# Fitting a minibinder to a muconolactone isomerase domain

How does a small protein cover a greasy surface while accommodating the charges beside it? This site, on a muconolactone isomerase domain-containing protein from Hyphomicrobiales, mixes leucines and aromatic rings with glutamates and arginines across helices and strands.

Target sequence: MIGAGAGVAQPAPTPTTKILAIGTLNPGVDQAKALAILPNEARETVELYLTGKIDQWYSRQDRRGVVFLLNVTDPAAAHDMLEKLPLGQAHLMSFELIPVGPISPLRLLEGMKSP

Starting minibinder, 72 residues: GRFRLLEALKAVKKDRSPENYDIAILVYGVQMMFPNGEIKSFEEFLKLVKYFGLTGISEEKIREVYEELFVN

A model of the two together, with the target as the first chain:
């Protein structure tokens, strides 16, 4: 069953290498209030991108909000970073944080049958 | 179909001019708040730009952004 190169039956857990942050503008937020904060929110978010904290970002298509793929790997640090943004400070935006890592290497599966 | 937000972010990363920075602020803010095309005219868009206090971007460029986000 196990090939010559696959002596390990169980791969180690993959490390957290990114955090997926799903941001939602809270329901019922007054649009004028959010718009007044938004220029500073955008400036600070662009700075997070330029300094390498945000790897990728997207606007949501299903509702008002954003999705970030963060280079920060500690969920508490990511939470603190996002809560310091102006919309977080105003309690108008909430984030769900999902730590993610790479899928286990295909090399482990190939070790079951030598090429 | 140019990739609007991604293009704005690439531009500001390459050259952090006031115009590129303001375009990124504008594109991000508009796409987050108005994902469904709720801005109905260039005049409405221009009022939003002025409300944001963006002074580094020309009216000609503002029109280009509007057209990419809401027309093209």
């Amino acid at each position: 069953m196990i090939g010559a190169g696959a002596g390990v039956a169980q791969p180690a857990p993959t490390p957290t290498t990114k955090i997926l942050a799903i941001g939602t503008l809270n329901p019922g937020v007054d649009q004028a209030k959010a718009l007044a904060i938004l220029p500073n929110e955008a400036r600070e978010t662009v700075e997070l991108y330029l300094t390498g904290k945000i790897d990728q970002w997207y606007s949501r298509q299903d509702r008002r909000g954003v999705v970030f793929l963060l280079n920060v790997t500690d969920p508490a640090a990511a939470h603190d970073m996002l809560e310091k943004l102006p919309l977080g400070q105003a309690h108008l935006m909430s984030f769900e944080l999902i730590p993610v890592g790479p899928i286990s290497p295909l090399r482990l599966l190939e070790g079951m049958k030598s090429p | 179909g140019r990739f609007r937000l991604l293009e704005a972010l690439k531009a500001v990363k390459k050259d952090r001019s006031p115009e590129n920075y303001d375009i990124a602020i504008l594109v991000y803010g508009v796409q987050m708040m108005f994902p469904n095309g709720e801005i109905k005219s260039f005049e409405e868009f221009l009022k939003l730009v002025k409300y944001f206090g963006l002074t580094g971007i020309s009216e000609e460029k503002i029109r280009e952004v509007y057209e990419e986000l809401f027309v093209n």

All structures and binding effects here are predicted rather than measured, and may be mistaken. Each round alters the baseline, meaning the best design so far. Residues belong to the binder unless labelled as the target's.

## Around the edges of the site

Round 1 makes V12A in helix 1, where valine grazes target V46 and L50. The takeaway is that predicted binding deteriorates, so valine stays. Alanine keeps only a faint touch on target L50, and K13 loses its packing there. A methyl group is probably too short for this hydrophobic patch.

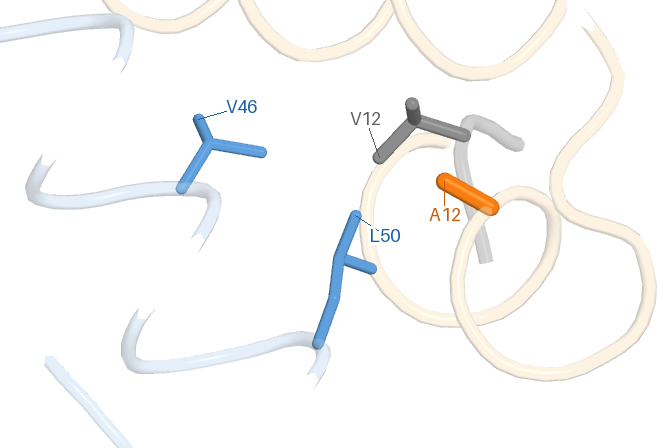
V12A beside target V46 and L50, with the old side chain gray, the new one orange and target residues blue. Here and below, any dashes link polar atoms that lie close in one sampled model; some don't hold up in repeat predictions, and the text doesn't count them.

Round 2 combines V12F/F34Q/Y51F. Besides that same valine, it replaces loop residue F34, which rests on target Q31 and L35, and helix 3's Y51, on target L35 and A36. Following these swaps, predicted binding is greatly reduced, and all are dropped. No reliable bound arrangement emerges, so contacts cannot single out a cause.

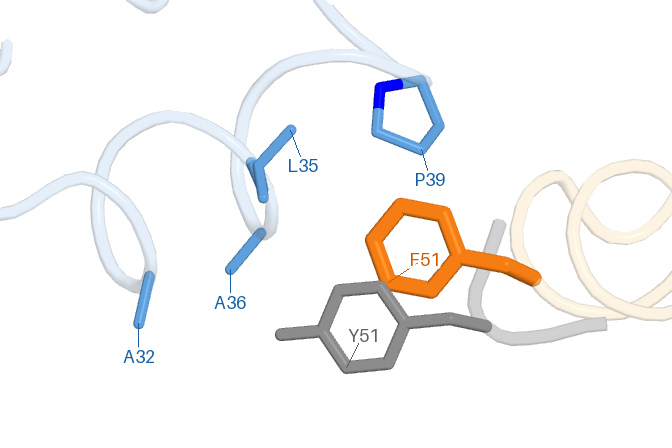
Y51F near target A32, L35, A36 and P39.

Round 3 tries Q31H in binder helix 2, where glutamine brushes target S59. Relative to the baseline, modelled binding deteriorates, and the swap is discarded. Histidine packs against target S59, but M33 loses its packing on target R64, as does F34 on target Q31. The rigid ring may unsettle its neighbours.

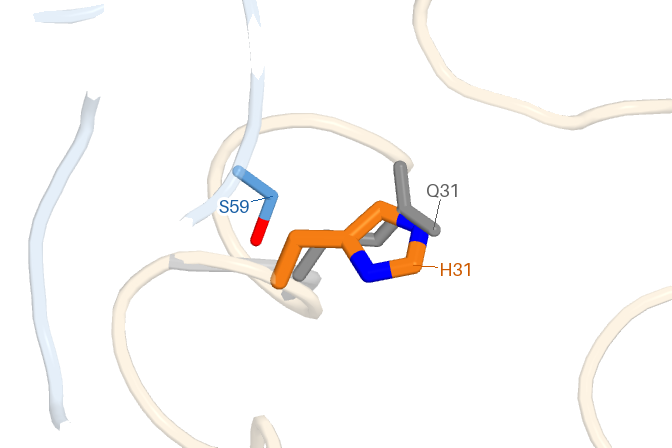
Q31H next to target S59.

## The central pocket and its surroundings

Round 4 makes M32Y in helix 2, whose methionine nestles among target L38, G65, L87 and M93. The computed takeaway is much weaker binding, so methionine remains. Tyrosine meets target L38, V66 and M93, while M33 and F34 both shed contacts. This pocket likely accommodates a flexible chain more readily than a broad ring.

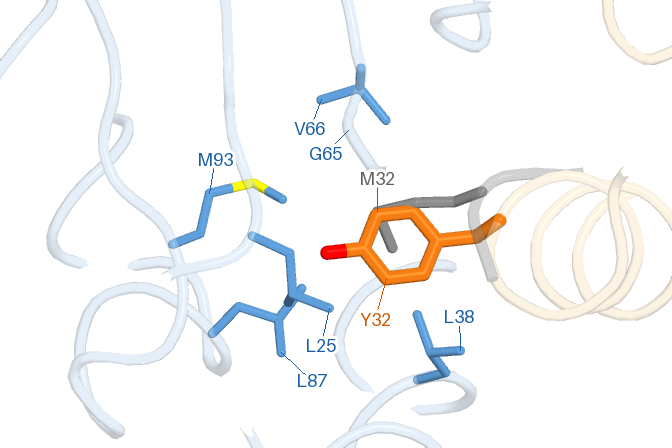
M32Y among target L25, L38, G65, V66, L87 and M93.

Round 5 introduces N36H at a loop position that skims target Q61. Following the swap, predicted binding is essentially unaltered, and the baseline stands. Histidine lies just as lightly on target Q61, suggesting that neither side chain contributes much.

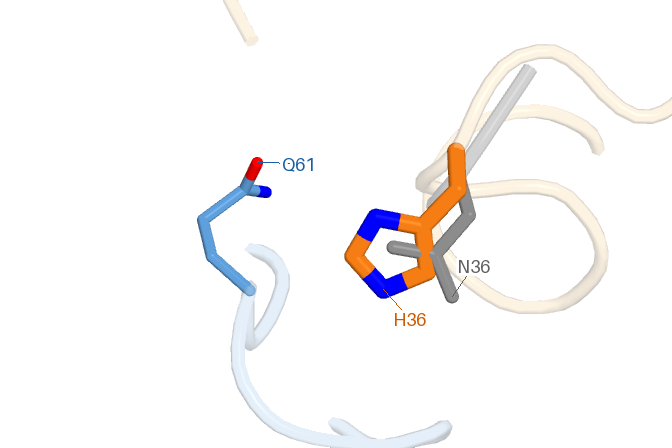
N36H near target Q61.

Round 6 tests I25E in helix 2, where isoleucine lies against target P39, A42 and R43. Against the baseline, computed binding declines, so isoleucine stays. Glutamate forms a salt bridge with target R43 but leaves target P39. The ion pair may not repay the cost of stripping water from a carboxylate.

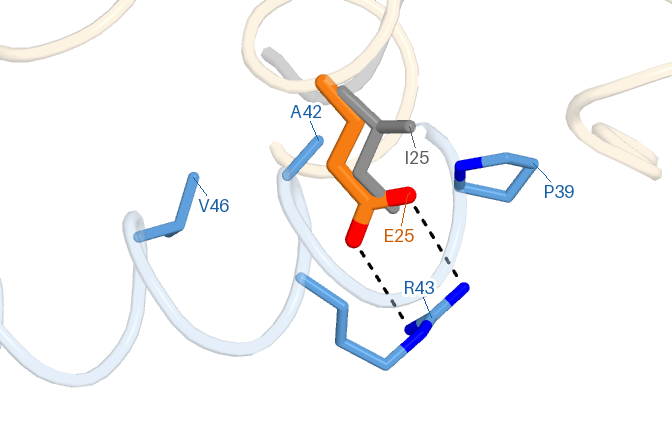
I25E with target P39, A42, R43 and V46.

Round 7 makes F52P in helix 3, replacing a ring that covers target L35, L38 and P39. The takeaway is weaker predicted binding, and proline is rejected. It finds no lasting contact, and Y51 comes away from target L35 and A36. Losing the ring probably matters, and proline, lacking a backbone NH, may also distort the helix.

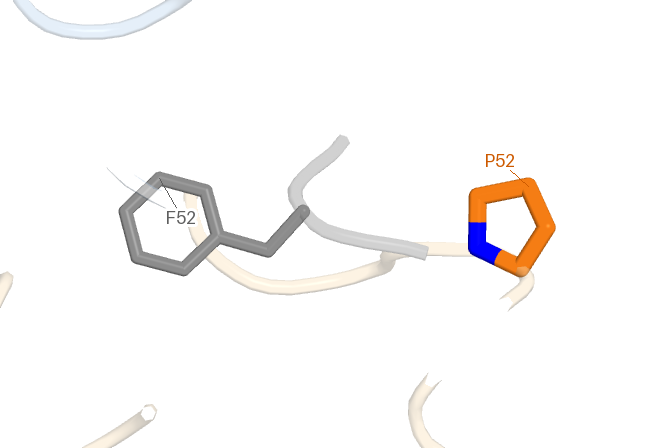
F52P, with the old binder superimposed on the new pose.

Round 8 applies M32S to the methionine held by target L38, G65, L87 and M93. Following this swap, modelled binding is reduced, and the baseline is retained. Serine only brushes target L38, S59 and R64 through V66, likely leaving the pocket underfilled. Together with the tyrosine result, this suggests a need for a medium-sized, pliable nonpolar chain.

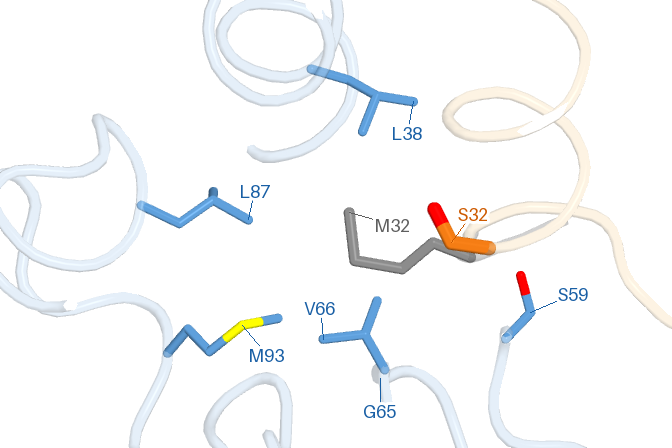
M32S amid target L38, S59, G65, V66, L87 and M93.

## Along the target's helical face

Round 9 combines M33F/F34P/Y51W. M33, in helix 2, contacts target L25, Q31, A34, L35, L38 and R64, with a backbone hydrogen bond to that arginine; F34 and Y51 share target L35. Relative to the baseline, predicted binding deteriorates, so none is kept.

F33 reaches target L87 but lacks the hydrogen bond, P34 merely grazes target Q31, and W51 hydrogen-bonds to the backbone of target L35. A looser fit at positions 33 and 34 is a plausible cause, though the swaps are not separated.

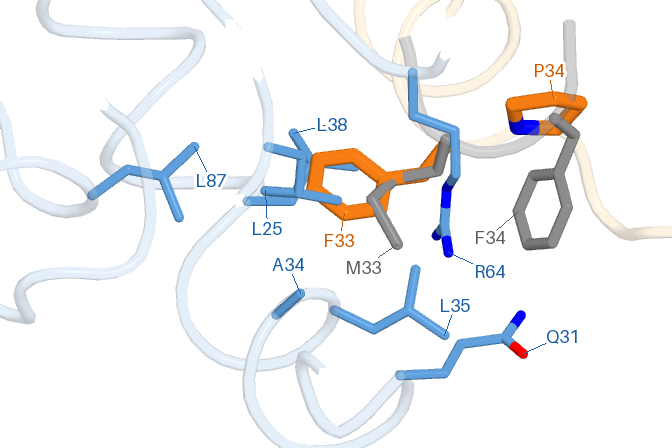
M33F/F34P near target L25, Q31, A34, L35, L38, R64 and L87.

Round 10 tries R16K/A24F/Y51W. Loop residue R16 pairs with target E47 and leans on target L50, helix 2's A24 skims target V46, and Y51 covers target L35 and A36. The takeaway is that computed binding holds roughly steady, leaving the baseline in place.

F24 settles against target A42, V46 and W57, and W51 against target A32 and L35. However, K16 lacks the salt bridge and L5 leaves target W57, so gains and losses may cancel.

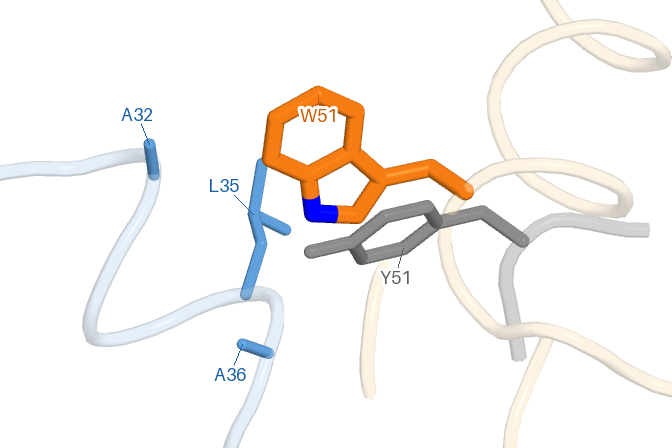
Y51W beside target A32, L35 and A36.

Round 11 makes K13S/F52Y/L54P. Helix 1's K13 rests on target Y49 and L50, F52 covers target L35, L38 and P39, and loop residue L54 has no persistent partner. Following these swaps, predicted binding is about the same, and they are not adopted.

S13 makes only glancing contact, P54 stays unengaged, and Y52 meets target A32, L35 and A36 as Y51 withdraws. One aromatic ring may be standing in for its neighbour, which proline could not do.

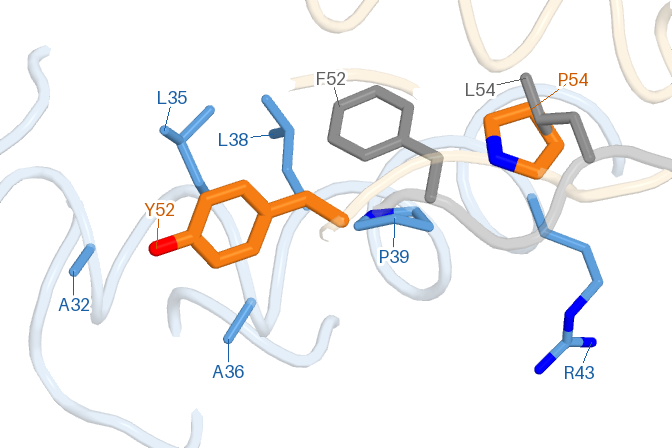
F52Y/L54P with target A32, L35, A36, L38, P39 and R43.

Round 12 tests F34M, replacing the loop ring on target Q31 and L35. Compared with the baseline, modelled binding weakens, so phenylalanine stays. Methionine retains only target L35, and L48 loses its hold on that leucine. A flat ring may support this corner better than a flexible chain.

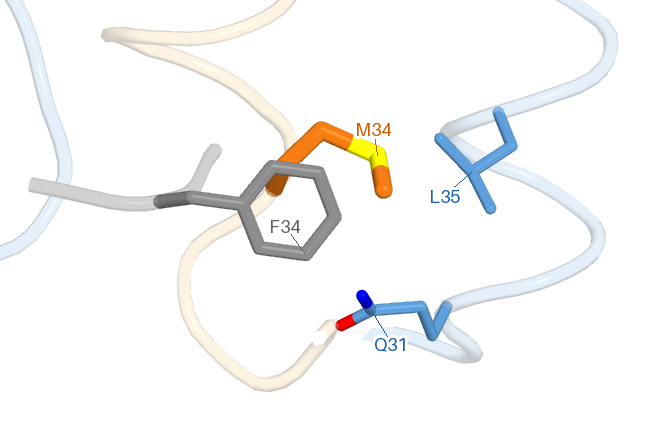
F34M beside target Q31 and L35.

Round 13 introduces G29I in helix 2, where glycine scarcely reaches target L38. The takeaway is that predicted binding improves, and this becomes the baseline. Isoleucine packs against target L38 and P39, although M32, F34 and L48 give up some contact. It probably fills a hydrophobic gap, and replacing glycine may also steady the helix.

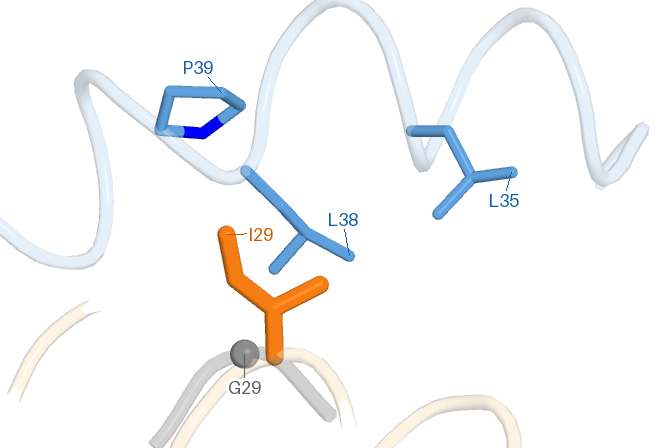
G29I near target L35, L38 and P39.

## The target's strand and the adjoining helix

Round 14 adds L5F/V12L/Y21R. In the current baseline, helix 1's L5 and V12 touch target W57 and L50 respectively. Helix 2's Y21 lies on target R43 and V46 and hydrogen-bonds to that arginine's backbone. Following these swaps, computed binding is enhanced, and all three carry forward.

F5 spans target W57 and Y58, L12 covers target V46 and L50, and R21 takes over from R16 in the salt bridge with target E47. L6 also comes to rest on target Y58. Broader nonpolar coverage with a preserved ion pair may explain the gain, but no swap can be credited alone.

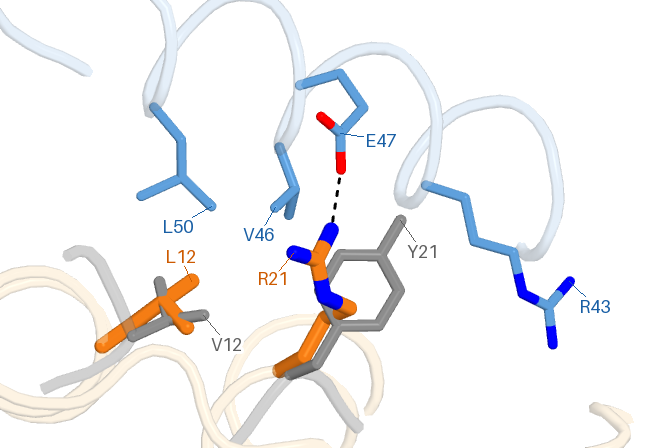
Y21R/V12L with target R43, V46, E47 and L50.

Round 15 makes L6Q in helix 1, replacing the leucine now on target Y58. Relative to the baseline, predicted binding improves, and the swap is kept. Glutamine preserves that packing and adds a hydrogen bond to the backbone of target W57. Its amide likely satisfies a polar group on the strand that leucine cannot.

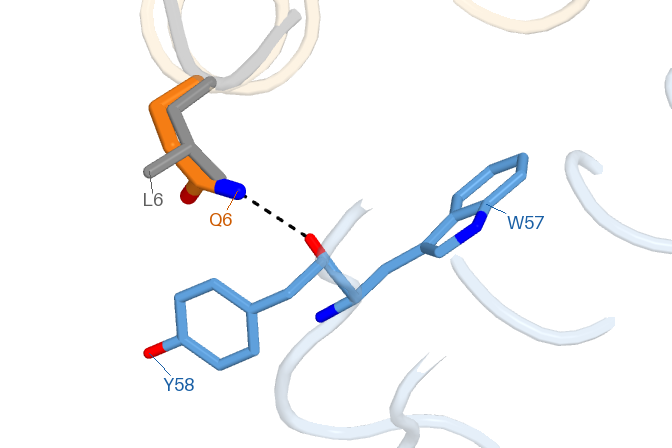
L6Q beside target W57 and Y58.

Round 16 tries Q31N, shortening the binder glutamine that brushes target S59. The takeaway is that modelled binding holds about steady, so glutamine remains. Asparagine makes the same faint contact, suggesting that either amide fits here more easily than histidine's ring.

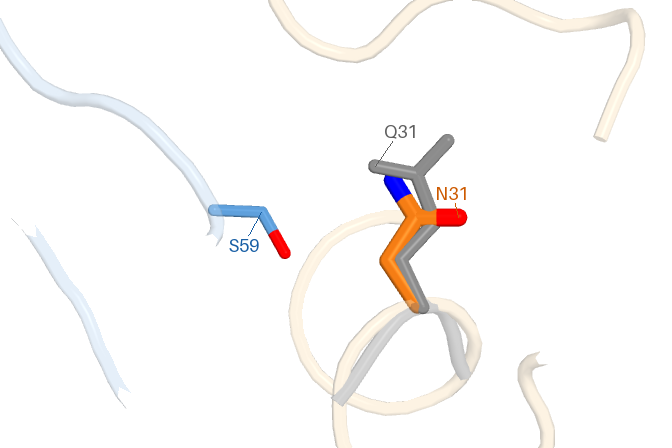
Q31N next to target S59.

## The whole interface

The best design comes from round 15 and carries L5F/L6Q/V12L/Y21R/G29I. It is predicted to bind far better than the start, with a confidently modelled interface.

Final sequence: GRFRFQEALKALKKDRSPENRDIAILVYIVQMMFPNGEIKSFEEFLKLVKYFGLTGISEEKIREVYEELFVN

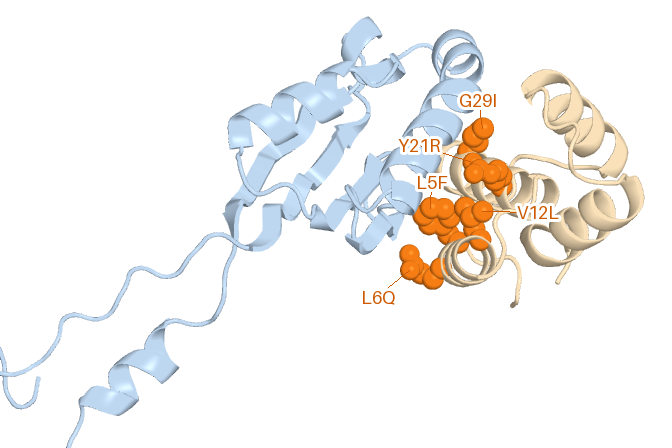
The final complex, with the target pale blue, the binder pale orange and side chains that differ from the start as orange spheres.

The predictions favor a well-filled hydrophobic centre. I25, Y28 and I29 cover the target helix from L38 to R43, while flexible M32 and M33 fit around target L38 and offer backbone hydrogen bonds to target R64. Aromatic F34, Y51 and F52 gather around target L35.

On the other flank, they favor aromatic F5 on target W57 and Y58, aliphatic L12 on target V46 and L50, and positive R21 opposite target E47, at least as a set. An amide at position 6 suits the target's strand backbone.

They argue against shrinking position 12, placing a negative charge at 25, or using histidine at 31, methionine at 34 or proline at 52. At position 32, both a small polar side chain and a bulky ring are disfavored, the ring most strongly.